The target is a globin domain-containing protein from the water flea Daphnia, possibly a single domain of a longer chain. The site is a mostly helical surface that mixes hydrophobic, polar and charged side chains.

Target sequence: MSHTSPNGSQLLEDLQREQPETIASSDDNPIDPVTGLSQRERDYIQQSWHHVRQDLKAAGLGFFQAFFKAHPDYQLKFKKFADVPADQLADNKSFLVHAMSVMNAVTMVVDSLDDIPKLVNELKNLGKNHGRHNIKTENFRNLTVVLVAFLESALGSQLFPEDVKQSWIKALDVVVGVVATGLPQPSPDDDAGSAM

The starting design is a 78-residue minibinder: MREIFKELLEFHKENGADTEDKDFIQFLYALIPFSDKELREFVEDFKKDFKNGDYDYGQPPFSGVPDMSFEEFLKLVE

Here is the predicted structure of the unmutated complex.
Amino acid sequence: MSHTSPNGSQLLEDLQREQPETIASSDDNPIDPVTGLSQRERDYIQQSWHHVRQDLKAAGLGFFQAFFKAHPDYQLKFKKFADVPADQLADNKSFLVHAMSVMNAVTMVVDSLDDIPKLVNELKNLGKNHGRHNIKTENFRNLTVVLVAFLESALGSQLFPEDVKQSWIKALDVVVGVVATGLPQPSPDDDAGSAM
Amino acid sequence: MREIFKELLEFHKENGADTEDKDFIQFLYALIPFSDKELREFVEDFKKDFKNGDYDYGQPPFSGVPDMSFEEFLKLVE
């Protein structure tokens, strides 16, 4: 008959069996030869980002508040809000537009995971466009670290479990690598960037 | 079409730039979540920077638009 308490192991097995929302693995899990991302990894990224894109403006604000808290010197690269205090960033339109544009760039990455030639082309252009602002590979890498931490905090462990988190880390490592191919080399390249 | 986008399109064309340039469209796409009232001061600053040659679509925020054509964008902002 029923007992005073159910077996914990049996309860866990029942919960695992009753997870229809879990990402259904495909019988075919092809690996993209350029990025090394499997279909499952790409699906994890797209499905987790679906929750974030419900309010990209709020996500962008939260992400960049976390980013400038972790890396205050990076705010100085943005003439329009270099000196804006953290508690006033939410009221600065140049900041909010920039935050939204970065969220749109992440969305492009996510939406292009099934079209790698397009993704690579867009990321190389992203790198070229940053070269005029003395932006280095390390700056992009630091941004991706904060992005993963932000997603983990914003989505929580139920929507952002370890295998989803590792999929994001792997994808963003590829993104930084491709962006870097569009950046100028560390030697003298574009002195015009310092004048602008 | 929202008045702020019509204004930016006309300004861009009057200053000899391609209104179908992907970087310009990416710039417009970033503005969608904001009302025209919210954008008024930002747009005036942008126009000033554009005329001085002191703007750059190519910054990271402007080059990563989701897959959306210019015509799909226009329908969204009507």

All structures and binding effects here come from computation, and none has been checked in the lab. Mutations are always in the binder, and the residues they contact belong to the target.

Round 1 tries P61A, at a loop proline resting on the target's H98, S101 and V102. Predicted affinity is essentially unchanged, and the starting design remains the running best. The binder shifts, leaving the alanine just grazing N129, so the proline's contacts appear dispensable.

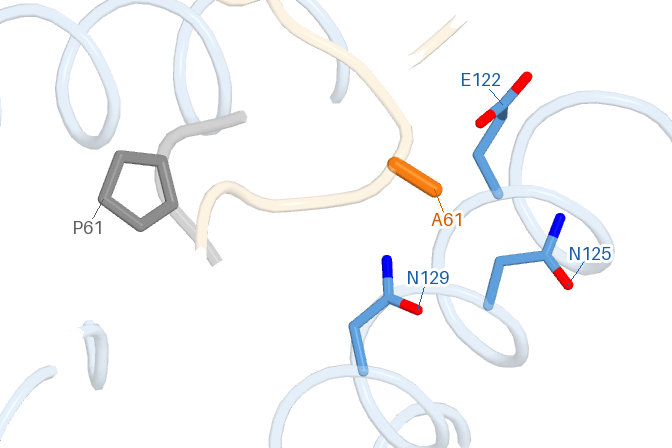
P61A near target E122, N125 and N129, with the old binder overlaid on the new pose, the old side chain gray, the new one orange and target residues blue. Only one of the repeated predictions is pictured each time, with dashes for its possible hydrogen bonds; the text follows the consensus of the predictions, so the two can differ.

Round 2 is Y29Q+F42Q. Y29 in helix 2 lies against N104, and F42 in helix 3 covers K93, S94 and V97. The calculation disfavors the pair, which is dropped. No reliable pose emerges. Glutamine probably replaces aromatic packing poorly, though either mutation could be responsible.

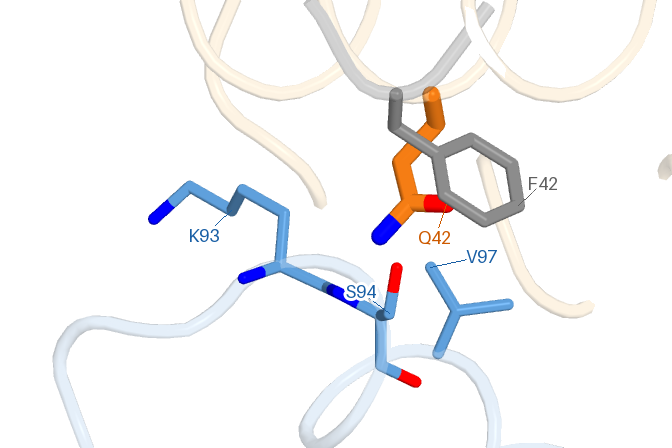
F42Q overlaid on the earlier pose, beside target K93, S94 and V97.

In round 3, L9I+P33A changes a helix 1 leucine with no lasting target contact and a helix 2 proline touching K57 and M100. Predicted affinity rises, making this the running best. I9 still has no steady partner, while A33 keeps M100 and forms a backbone hydrogen bond with K57. Removing proline may let the backbone settle more comfortably, but neither mutation is tested alone.

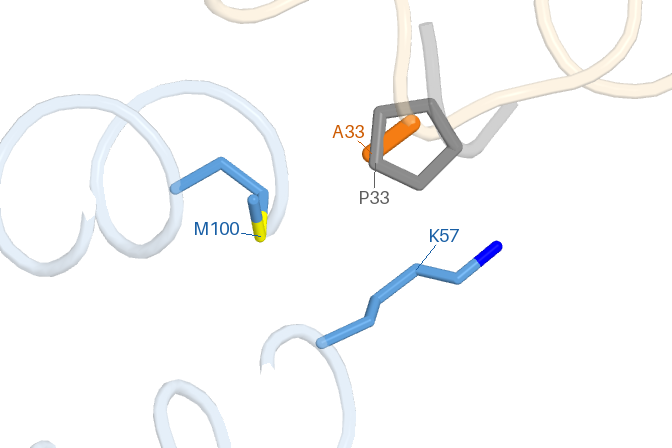
P33A with target K57 and M100.

Round 4 makes two loop mutations, E20D+Q59E. E20 has no consistent contact, and Q59 only brushes F78 and H98. The pair is predicted to be tolerated, without gain, and is not kept. D20 stays unengaged and E59 skims H98, suggesting that both positions are peripheral.

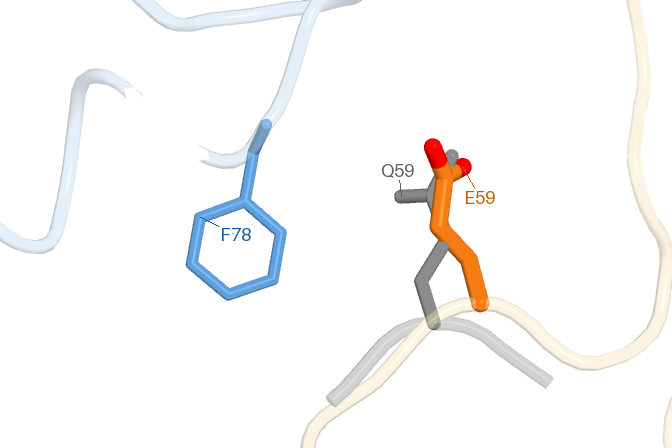
Q59E beside target F78.

Round 5 brings D23S+F34Q. D23 in helix 2 forms a salt bridge with R132, and loop residue F34 nestles among K57, L96, V97 and M100. Predicted affinity falls sharply, and both are discarded. The model finds no dependable pose. A polar amide plausibly suits that largely hydrophobic patch poorly, although losing the salt bridge may also matter.

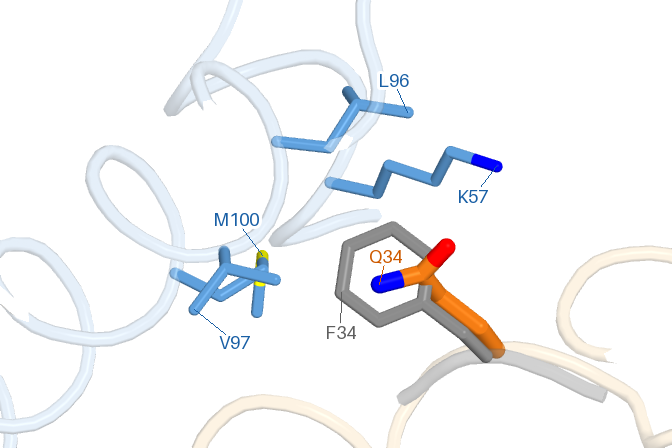
F34Q with target K57, L96, V97 and M100.

Round 6 tests P61I+F62G. P61 now touches H98, while its loop neighbor F62 reaches V102, A105, L126, F140 and L143. The calculation sees little difference, so the running best stands. In a shifted pose, I61 meets H98 and V102, and G62 hardly reaches S101. The isoleucine and the rearrangement may together offset the missing ring.

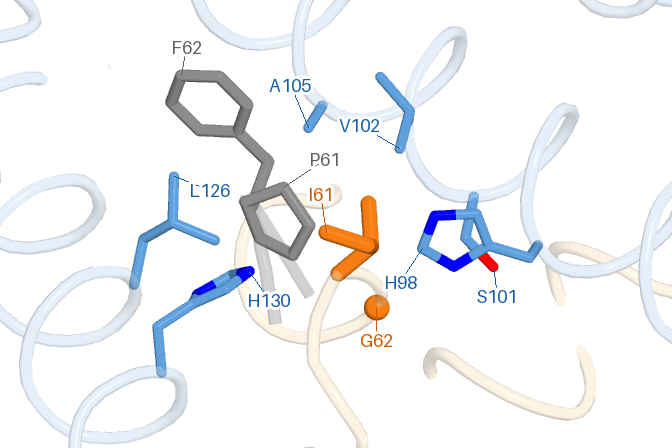
P61I+F62G near target H98, S101, V102, A105 and L126, with the old binder overlaid on the new pose.

Round 7 returns to P61A, removing the proline that lies on H98, now with L9I+P33A present. It is predicted to improve binding and joins the running best. A61 only skirts L126, N129, H130, H133 and I135, but the binder repositions: its F27 meets V97, its V65 meets L126, and its S63 gains a backbone hydrogen bond with N129. The benefit seems indirect and, given round 1, dependent on the surrounding sequence.

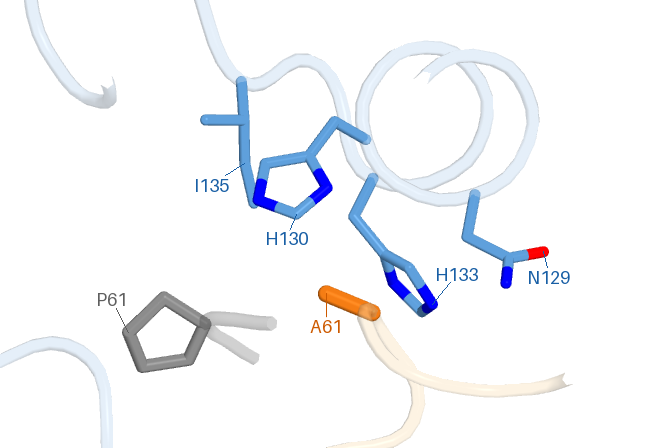
P61A near target N129, H130, H133 and I135, with the old binder overlaid on the new pose.

Round 8 puts two tyrosines in helix 2 with D23Y+Q26Y. D23 has no stable partner in the current pose, and Q26 hydrogen bonds to S101. The calculation strongly disfavors the pair, and it is set aside. Y23 leans on and hydrogen bonds to N129, Y26 grazes E122, and binder D56 gains a salt bridge with R132. However, the binder moves and loses the F27, S63 and V65 contacts, which probably outweighs those additions.

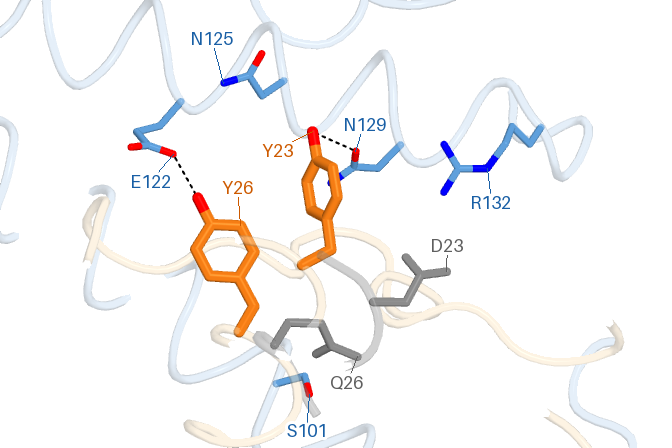
D23Y+Q26Y with target S101, E122, N125, N129 and R132.

Round 9 tries F62A alone, trimming the ring that sits on V102, A105 and L126. This is predicted to be severely damaging, and the running best is unchanged. A62 makes a backbone hydrogen bond with H130, but the pose moves and binder S63 and V65 lose their contacts. In this sequence, the ring may help hold the loop in place.

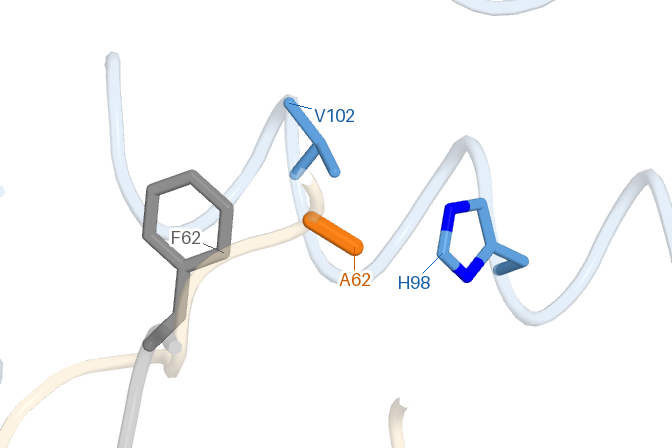
F62A near target H98 and V102, with the old binder overlaid on the new pose.

Round 10, F42I+F62A, combines that mutation with one at the helix 3 phenylalanine covering K93, S94 and V97. The calculation favors the combination, which becomes the running best. I42 retains K93 and V97, A62 rests on S101, and binder D67 gains a backbone hydrogen bond with E122. Binder A30 loses S101, and A33 loses its bond to K57.

Adding F42I thus reverses the outcome of round 9, perhaps because a smaller hydrophobic side chain lets the binder seat its trimmed loop with the S63 and V65 contacts intact. Whether F42I helps alone is unknown.

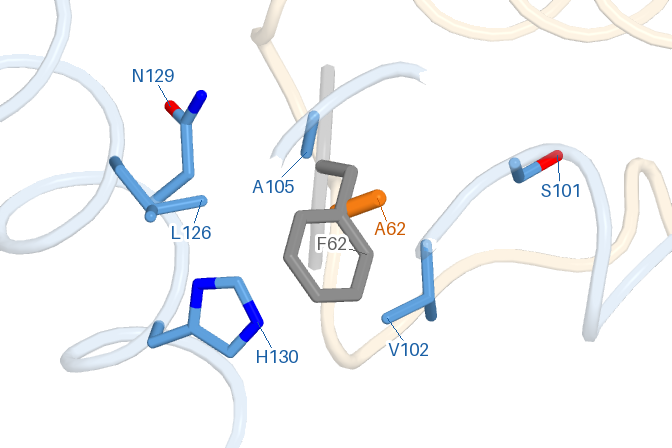
F62A with target S101, V102, A105, L126, N129 and H130.

Round 11 is F46L+A61P. F46 in helix 3 has no regular target contact, and A61 now shares a backbone hydrogen bond with H130. Predicted affinity falls steeply, so neither is retained. L46 remains unengaged, P61 merely brushes N129, and the shifted binder loses the hydrogen bonds of S63 and D67. Proline, rigid and lacking a backbone NH, may not fit the loop's present arrangement, though F46L could also disturb the fold.

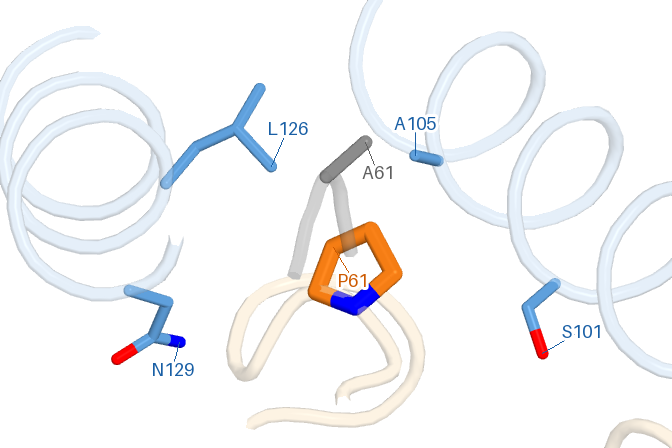
A61P near target S101, A105, L126 and N129, with the old binder overlaid on the new pose.

In round 12, A33I+E41P alters the alanine on M100 and a helix 3 glutamate lying against K93. The pair is predicted to impair binding and is left behind. I33 reaches L56, K57 and M100, and P41 still touches K93, but binder F34 loses V97 and E38 loses K93. Proline may distort the helix, or isoleucine may crowd its neighbors.

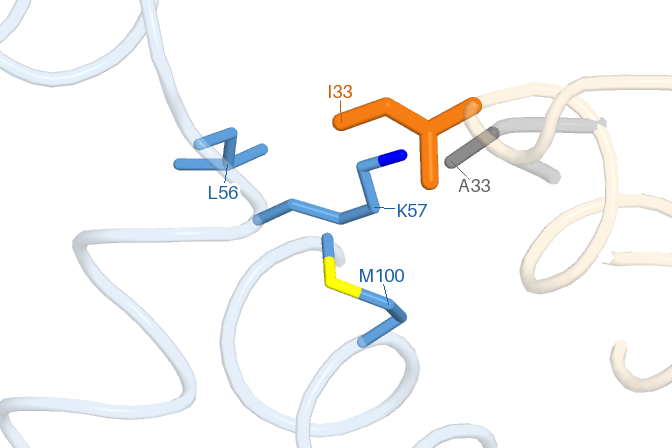
A33I with target L56, K57 and M100.

Round 13 tests E38N, at a helix 3 glutamate that forms a salt bridge with K57 and lies along K93. There is a large fall in predicted affinity, so E38 stays. The variant has no trustworthy pose. Asparagine is shorter and uncharged, and likely cannot engage those lysines as glutamate does.

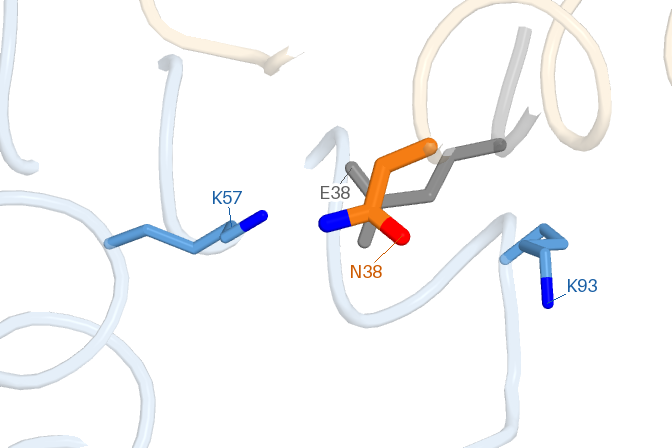
E38N with target K57 and K93.

Round 14 introduces L31P, where helix 2 presses on V97. The mutation is heavily disfavored by the calculation and is not carried forward. No convincing pose is found. Proline probably disrupts the helix as well as removing leucine's hydrophobic contact.

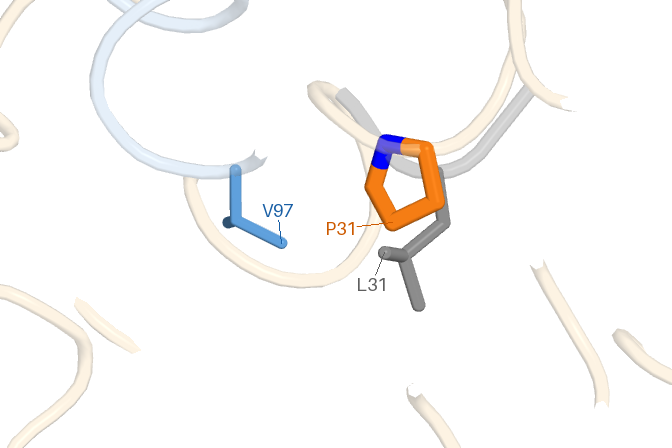
L31P beside target V97.

Round 15 tries P60F+A62F in the loop, where P60 has a backbone hydrogen bond with H130 and A62 touches S101. Predicted affinity falls, and the running best holds. F60 keeps that bond and adds K77, F78, H133 and I135, while F62 covers S101, V102 and A105. Elsewhere, binder A30 loses M100, P66 loses M108, and D67 loses its bond to E122. The rings seem to gain local packing at the expense of the wider fit.

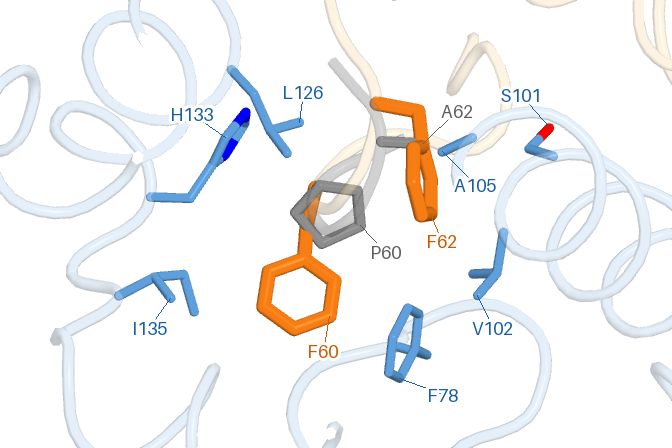
P60F+A62F with target F78, S101, V102, A105, H133 and I135.

The overall best is the round 10 design, which carries L9I+P33A+F42I+P61A+F62A and is predicted to bind far better than the start: MREIFKELIEFHKENGADTEDKDFIQFLYALIAFSDKELREIVEDFKKDFKNGDYDYGQPAASGVPDMSFEEFLKLVE

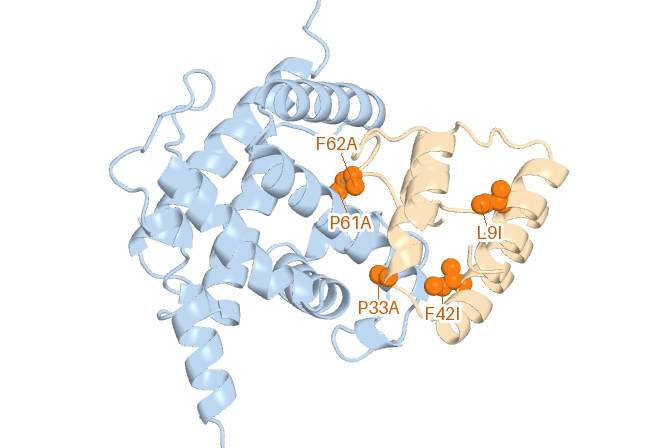
The final complex, with the target pale blue, the binder pale orange and side chains that differ from the start as orange spheres.

For this target, the predictions favor hydrophobic coverage around its V97 and M100. The binder supplies F27, L31, F34 and I42, with small alanines at 30 and 33 and Y29 against nearby N104. Acidic side chains meet the surrounding target lysines: E38 pairs with K57 and has the most direct support, while D49 pairs with K80 and D54 with K79 and K80.

In the binder loop from 58 to 67, the favored arrangement uses backbone hydrogen bonds with the target's H98, E122, N129 and H130, plus hydrophobic V65 and P66 against M108. Alanines at 61 and 62 suit it conditionally, the first after L9I+P33A and the second alongside F42I. The calculations argue against new prolines in the contacting helices, polar replacements for the interface aromatics, a short neutral residue at 38, and bulky additions that gain contacts locally while costing them elsewhere.